# Shaping a nanobody against a halobacterial output domain

An arginine stands out on one strand of the target, a halobacterial output domain-containing protein from Natrialbaceae. Nearby, valines, a leucine and a phenylalanine form a hydrophobic patch between that strand and a helix. The binder is a 126-residue nanobody. Every structure and every conclusion about binding here comes from computation rather than measurement.

Target sequence: MHPALATALDRIAARKGCAPTALPPLYEAVDPEALAAVLESNPDVTVRFEYAGYRVVLGPGPDEVGVIDSRG

Starting nanobody: QVQLVESGGGLVQAGDSLRLSCAASGRISSRTPAGWFRQALGKEREFVAVIDWSGRLEYYTDSVKGRFTISRDNAKNTVYLQMNSLKPEDTAVYYCARPKYPTTRVTVDPSNFDYWGQGTQVTVSS

In silico complex, binder last:
């Protein structure tokens, strides 16, 4: 799993007060392998998607992670 | 005949907004990813934004992150690019593109796109 994506899942789990294994299946929101391939081959790319009631923003690079409550 | 037609370009000042549209006609599936690319004078065409067929997954080049938003209306088979806080470095011809066949796999590589519009000029003066 790409490090930025793993960080995002950890933060979402922490905000929900649950274990990461209690989160909805990630593959229902994104293809994790395809997402990792784009991030790894394109150093200037940012990815945005909705997951578990949050807007997730990844990149560029493994340290750029945003998790924003999608209700506003 | 598959055609992609961009509209909404123009001459604006730095800080202004523009909304580009890309209407697809002919026998092209709305179940494809779609992308916006741009080419400035003397430069290679570059990726700007890509959206999956469902509209849930969006990719952006870093220089437009937080300023541009890609979206789609599948009922109209139309893709949009909302461009806010425009800067002179955004000046380019903007192209929309789609692959020929339906796919859930999204890429930002222009070689994976088959249909291209004619382009619409965006010019941002300082």
């Amino acid at each position: 799993m790409h490090p930025a994506l793993a960080t995002a899942l950890d933060r979402i789990a922490a905000r929900k007060g649950c274990a990461p294994t209690a989160l909805p299946p990630l593959y229902e929101a994104v293809d994790p392998e395809a997402l990792a391939a784009v991030l790894e081959s394109n150093p200037d790319v940012t990815v945005r998607f909705e997951y578990a009631g949050y807007r997730v923003v990844l990149g560029p690079g493994p340290d750029e992670v945003g998790v924003i409550d999608s209700r506003g | 005949q598959v055609q992609l037609v961009e509209s909404g370009g123009g001459l604006v000042q730095a800080g202004d907004s523009l909304r580009l549209s890309c209407a697809a006609s002919g026998r092209i599936s709305s179940r494809t990813p779609a992308g916006w690319f741009r080419q400035a004078l003397g430069k290679e065409r570059e990726f700007v934004a890509v959206i999956d067929w469902s509209g849930r997954l969006e990719y952006y080049t870093d220089s437009v992150k937080g300023r541009f938003t890609i979206s789609r209306d599948n009922a109209k088979n139309t893709v949009y690019l909302q461009m806010n806080s425009l800067k002179p470095e955004d000046t380019a011809v903007y192209y929309c593109a789609r692959p020929k066949y339906p796919t859930t796999r999204v890429t930002v590589d222009p070689s994976n796109f088959d249909y291209w519009g004619q382009g619409t000029q965006v010019t941002v003066s300082s």

Numbering runs sequentially along each chain, not by an antibody scheme. At the start, the binder's CDR2 and adjoining framework lie along the target strand that carries the arginine, Arg48. All mutations are in the binder, and each variant is built from and compared with the incumbent, the best design so far.

## The CDR2 strand and the CDR3 loop

What happens to predicted affinity with valine in place of Leu57?

Result: It falls sharply. Leu57, in CDR2, rests against the target's Phe49, whereas the variant has no reliable docking position. The shorter, β-branched valine may not reach far enough into the patch.

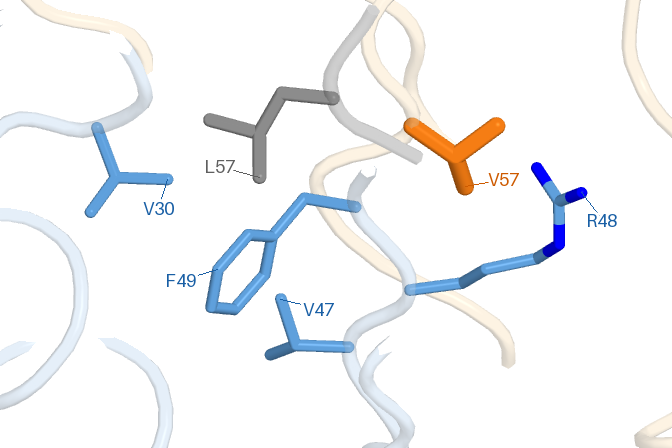
Valine (orange) in place of Leu57 (gray), overlaid on the earlier pose, with target Val30, Val47, Arg48 and Phe49 (blue). Dashes in these pictures mark polar contacts in a single prediction; a bond that most other predictions lack is treated as absent in the text.

How does isoleucine in place of Arg105 affect modelled affinity?

Result: It decreases greatly. This CDR3 arginine only grazes the target's Ala34, yet without it the complex cannot be placed with confidence. So light a contact does not explain the loss.

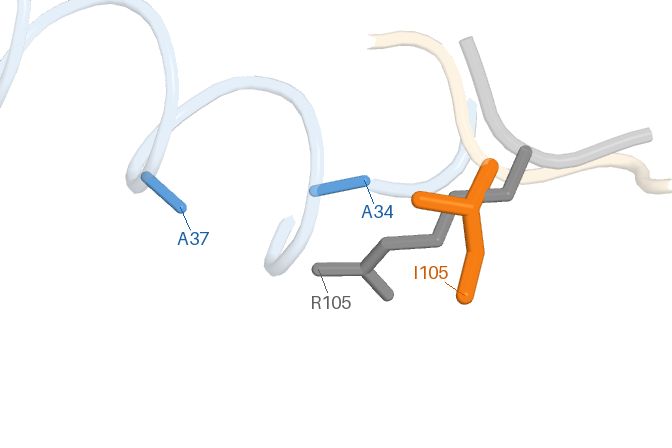
Isoleucine in place of Arg105, with target Ala34 and Ala37.

Does proline in place of Leu57 make a stronger binder, a weaker one, or no change?

Result: A much weaker binder is predicted, with no dependable pose. Proline gives up the side chain that meets target Phe49, and its ring may also distort the backbone beside the binder's Glu58, which pairs with the target strand.

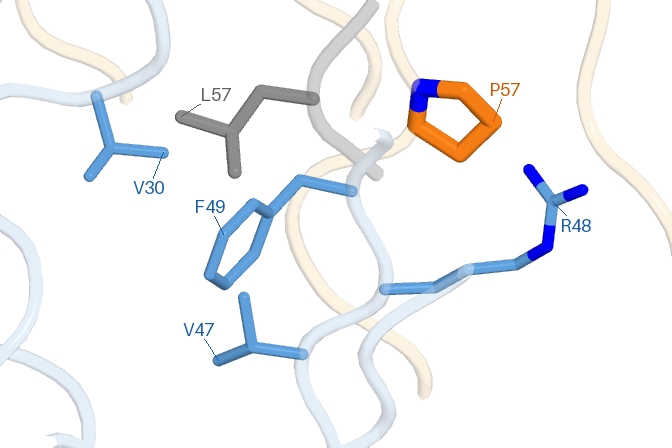
Proline in place of Leu57, overlaid on the earlier pose, with target Val30, Val47, Arg48 and Phe49.

With arginine in place of Thr104 and glutamine in place of Pro110, is the target expected to be held more firmly?

Result: Yes, more firmly, and both CDR3 mutations are carried forward. Neither original residue has a steady contact with the target. Arg104 now brushes target Tyr27, while Gln110 still makes no lasting contact. That says little about the gain, and neither mutation can be credited alone.

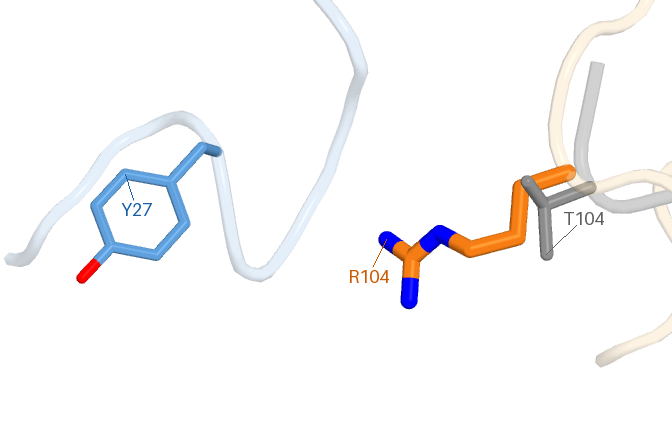
Arginine in place of Thr104, with target Tyr27.

Where does the variant with glutamine in place of Arg105 stand in predicted binding?

Result: Far behind the incumbent. The light touch on target Ala34 gives way to an uncertain pose. Polar glutamine does not substitute any more than nonpolar isoleucine does, so arginine's charge or length may matter on this acidic target.

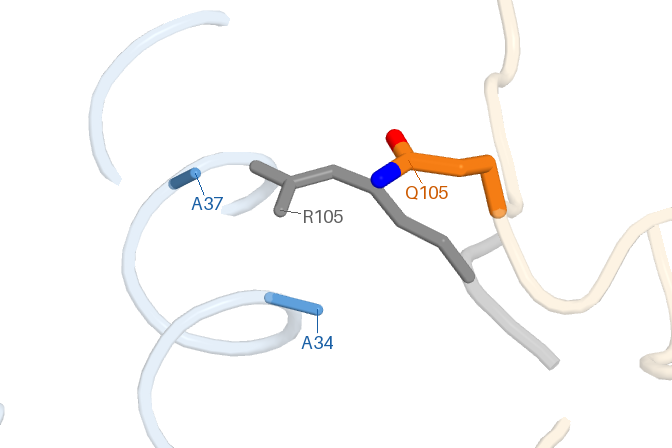
Glutamine in place of Arg105, with target Ala34 and Ala37.

What becomes of computed affinity with glycine in place of Arg56 and aspartate in place of Glu58?

Result: It drops steeply, and no convincing complex emerges. In the incumbent, Arg56 skims target Glu28, Arg48, Phe49 and Glu50. Glu58 engages target Arg48 through a backbone hydrogen bond, side-chain packing and a salt bridge. Aspartate keeps the charge with less reach, and glycine may loosen CDR2, so either could be responsible.

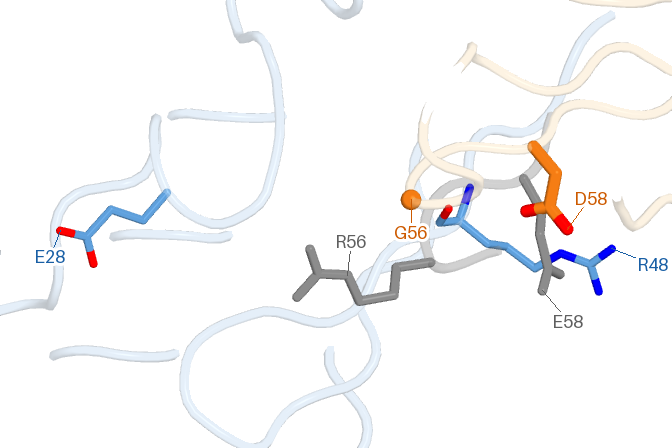
Aspartate in place of Glu58 and glycine in place of Arg56, with target Glu28 and Arg48.

## Position 59 and the hydrophobic patch

What effect does tryptophan in place of Tyr59 have on expected affinity?

Result: A large decrease. Tyr59, in CDR2, lies on the target's Val38, Val45 and Val47, but the tryptophan variant finds no well-defined position. Its double ring is probably too bulky for the space between helix and strand.

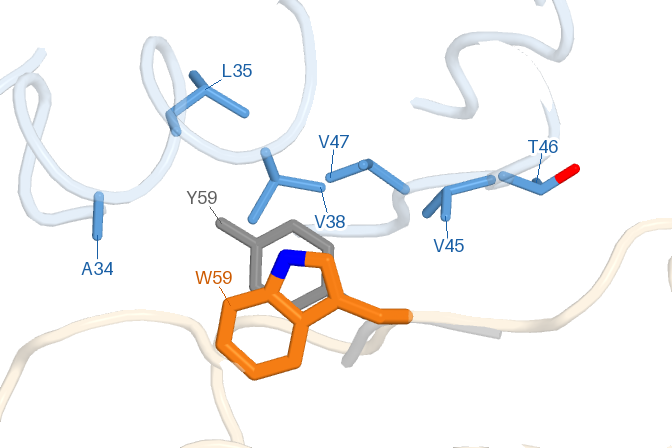
Tryptophan in place of Tyr59, with target Leu35, Val38, Val45 and Val47.

Is binding stronger, weaker or unchanged with asparagine in place of Tyr59 and lysine in place of Arg104?

Result: Much weaker in the prediction, which yields no trustworthy pose. A polar amide is a poor match for the three target valines that Tyr59 covers. Lysine keeps the charge of Arg104, which only brushes target Tyr27. Asparagine is thus the likelier cause, although this variant cannot separate the two.

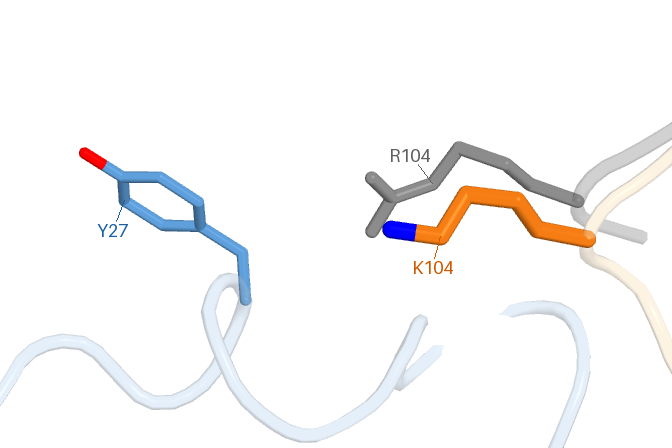
Lysine in place of Arg104, overlaid on the earlier pose, with target Tyr27.

Does valine in place of Tyr59 give a firmer modelled hold on the target?

Result: Yes, far firmer, and this variant becomes the incumbent. Val59 meets the same three target valines as tyrosine, but its neighbours gain contacts: the binder's Leu57 adds target Ala34 and Leu35, and its Val106 reaches target Val38. In exchange, the binder's Phe47 leaves target Val45, and its Asp62 loses both packing and a backbone hydrogen bond with target Asp44. The smaller side chain seems to let the binder settle closer to the helix.

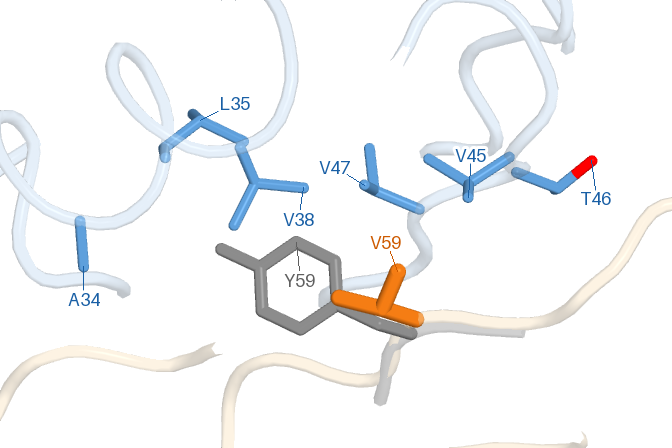
Valine in place of Tyr59, with target Ala34, Leu35, Val38, Val45 and Val47.

Where do phenylalanine in place of Leu57 and isoleucine in place of Val59 leave predicted binding?

Result: Far behind the incumbent. Phe57 keeps target Leu35 but trades Ala34 and Phe49 for Val30 and Val47, while Ile59 keeps the three valines. The binder's Val106 loses target Val38, and the Phe47 contact and Asp62 hydrogen bond return. This partly undoes the previous rearrangement, perhaps because the combined bulk pushes the binder off the helix.

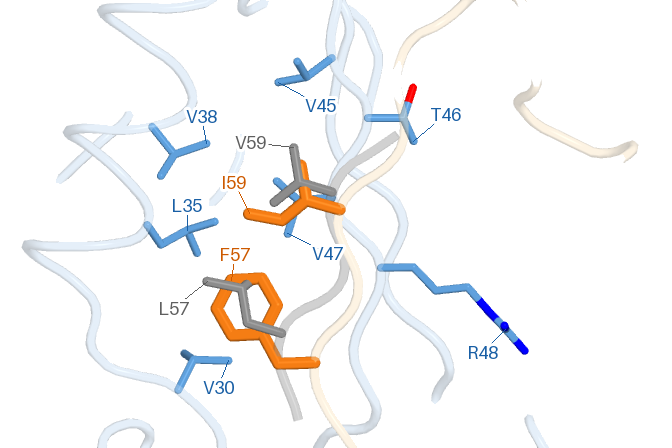
Phenylalanine in place of Leu57 and isoleucine in place of Val59, with target Val30, Leu35, Val38, Val45 and Val47.

## CDR3 and the target helix

What happens to modelled affinity with isoleucine in place of Val106?

Result: It holds about steady, and the incumbent stays. Val106 sits against target Val38, whereas isoleucine touches Ala34 and Val38 only lightly. This edge of the patch appears to accept an extra carbon without rewarding it.

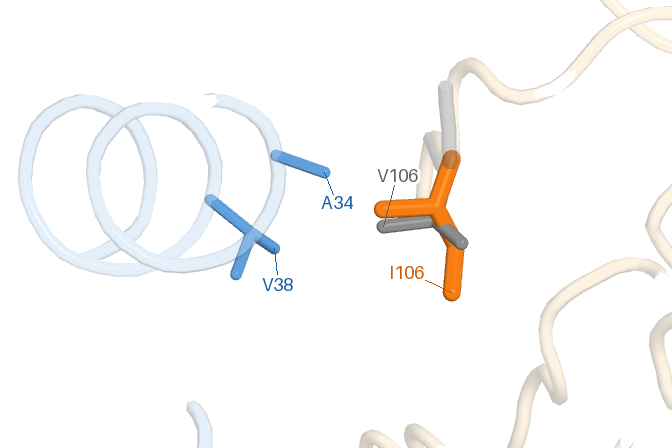
Isoleucine in place of Val106, with target Ala34 and Val38.

How do glutamine in place of Glu58 and isoleucine in place of Val108 affect predicted affinity?

Result: It decreases. Gln58 keeps the backbone pairing with target Arg48 and makes another hydrogen bond to it, but the salt bridge and packing are gone. In CDR3, Ile108 leans on target Asn42 just as valine does. The lost charge is the more plausible cause, though it is not tested alone.

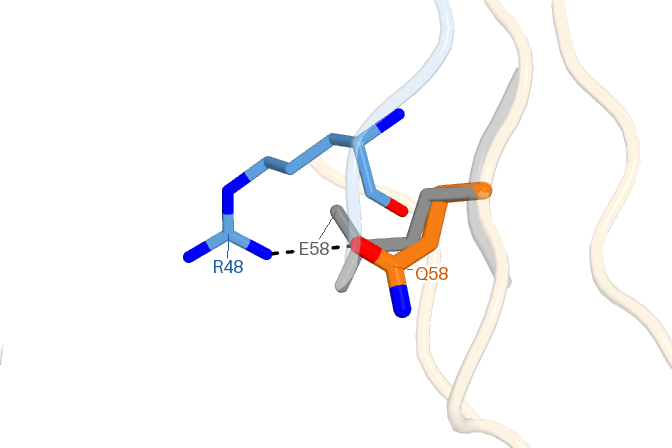
Glutamine in place of Glu58, with target Arg48.

Is the binder with valine in place of Pro99 stronger, weaker or unchanged?

Result: Stronger, by prediction, and it takes over as the incumbent. Neither residue at this position near the start of CDR3 has a steady target contact. However, the binder's Arg104 now forms a salt bridge with target Asp31, and its Phe47 regains target Val45. Removing proline's backbone constraint may let the loop present Arg104 better.

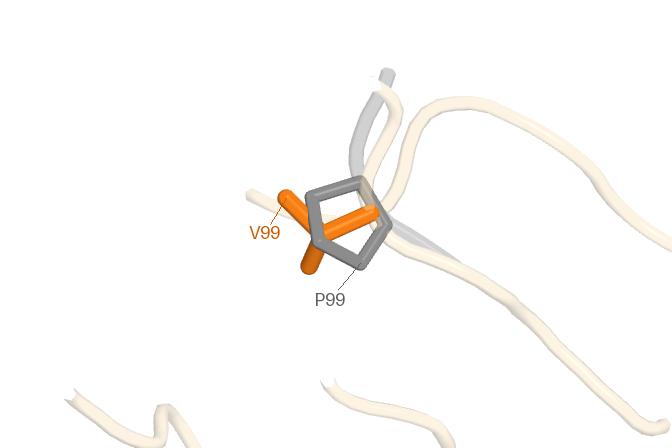
Valine in place of Pro99, with no target residue close enough to be drawn.

With glutamate in place of Val106, is the target predicted to be bound more firmly?

Result: No, far less firmly. Glu106 still lies against target Val38, and the binder's Phe47 loses target Val45. A carboxylate beside a hydrophobic surface probably sheds water without gaining a partner, a cost that valine and isoleucine avoid.

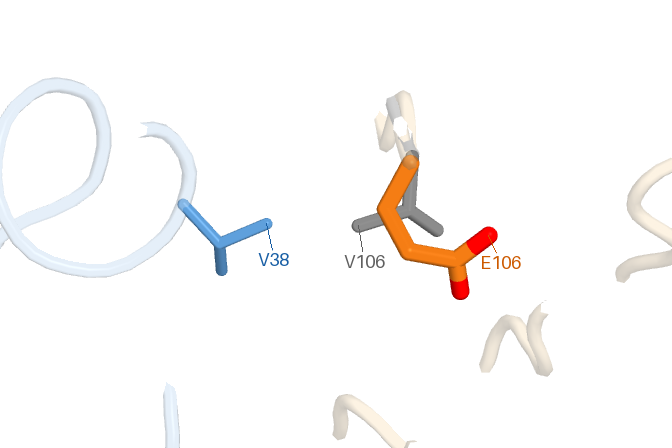
Glutamate in place of Val106, with target Val38.

## CDR2 and its CDR3 neighbours

Where does the variant with proline in place of Leu57 and methionine in place of Glu58 stand in computed binding?

Result: Far behind, with no credible docking arrangement. In the incumbent, Leu57 now nestles against target Val30, Ala34 and Leu35, and Glu58 holds target Arg48. Methionine cannot form that salt bridge, and proline alone is already damaging in the starting design, so it may suffice here.

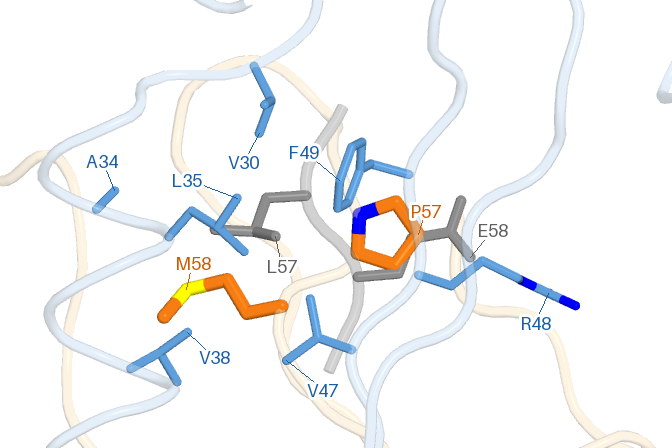
Proline in place of Leu57 and methionine in place of Glu58, overlaid on the earlier pose, with target Val30, Ala34, Leu35 and Arg48.

What happens to expected affinity with tyrosine in place of Val59 and isoleucine in place of Val108?

Result: It falls a long way. Tyr59 covers the usual three valines, and Ile108 presses on target Val38 and Asn42, where Val108 only skims Asn42 and Val45. The binder's Arg56 and Asp62 gain backbone hydrogen bonds with target Glu50 and Asp44. But its Leu57 shifts from target Ala34 and Leu35 toward Phe49, and its Arg104 loses the salt bridge to target Asp31. Extra strand pairing does not appear to repay lost contact around the helix. Tyrosine is the likelier cause, given the earlier gain from replacing it with valine.

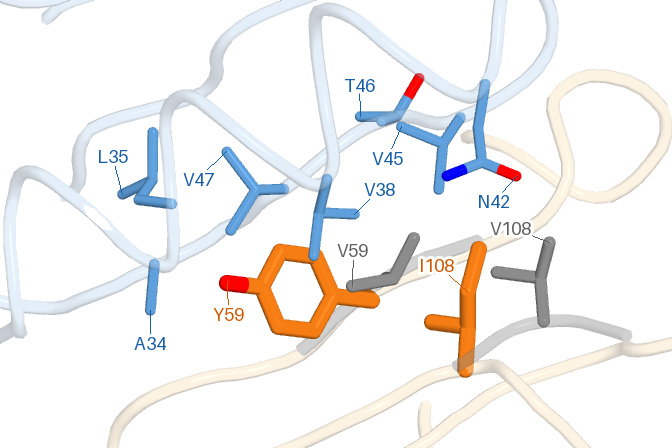
Tyrosine in place of Val59 and isoleucine in place of Val108, with target Val38, Asn42, Val45 and Val47.

What effect do glutamine in place of Glu58 and phenylalanine in place of Arg104 have on modelled affinity?

Result: A large decrease. Gln58 retains only the backbone hydrogen bond to target Arg48. Phe104 has no steady contact, whereas arginine lies against target Asp31 and pairs with its charge. Two salt bridges vanish together, and their shares of the loss cannot be separated.

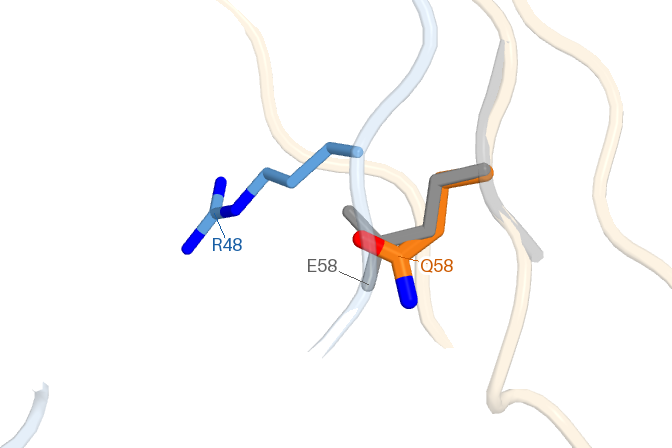
Glutamine in place of Glu58, with target Arg48.

Do tryptophan in place of Leu57 and tyrosine in place of Val59 make a stronger binder, a weaker one, or no change?

Result: A much weaker binder is predicted, and its placement is uncertain. In the incumbent, Leu57 and Val59 together cover target Val30, Ala34, Leu35 and the three valines. Two large rings probably overcrowd that space.

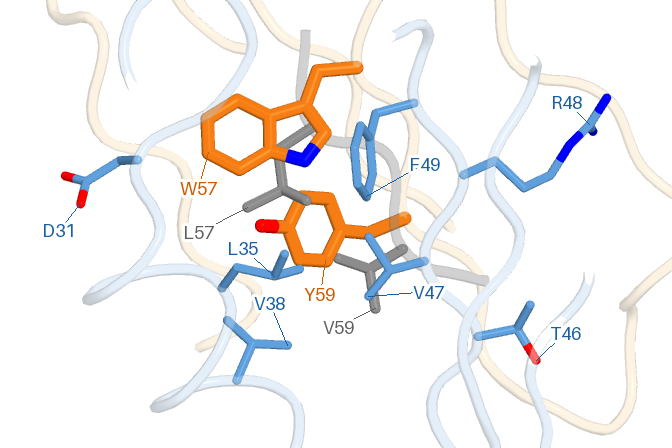
Tryptophan in place of Leu57 and tyrosine in place of Val59, overlaid on the earlier pose, with target Leu35, Val38, Val47 and Phe49.

## The interface as a whole

The best design has valine in place of Tyr59, valine in place of Pro99, arginine in place of Thr104 and glutamine in place of Pro110. It is predicted to bind far better than the starting nanobody, with a confidently modelled interface.

Final nanobody: QVQLVESGGGLVQAGDSLRLSCAASGRISSRTPAGWFRQALGKEREFVAVIDWSGRLEVYTDSVKGRFTISRDNAKNTVYLQMNSLKPEDTAVYYCARVKYPTRRVTVDQSNFDYWGQGTQVTVSS

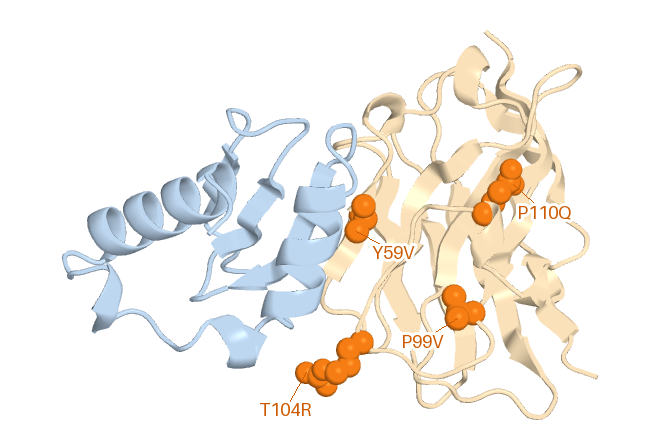
The whole final complex, with the target pale blue, the binder pale orange and the side chains that differ from the start as orange spheres.

On the hydrophobic patch, the predictions favor modest aliphatic side chains from the binder: leucine at 57 against target Val30, Ala34 and Leu35, valine at 59 against target Val38, Val45 and Val47, and valine or isoleucine at 106 beside target Val38.

Around the patch, they favor the binder's Glu58 opposite target Arg48 and its Arg104 opposite target Asp31, though neither is tested by a single mutation. They also favor keeping the binder's Arg105, which ends up against target Ala37, and placing valine at 99, which seems to act through loop shape. The binder's framework supplies support that no variant probes: Tyr60 pairs with the backbone of target Thr46, Lys65 hydrogen-bonds to the backbone of target Gly59, Thr69 hydrogen-bonds to target Arg48, and Phe47 rests on target Val45.

The predictions argue against aromatic bulk at binder positions 57 and 59, valine or proline at 57, a negative charge at 106, and giving up the charges at 58, 104 or 105. What they favor is a binder that stays paired with the target's strand while fitting closely against its helix.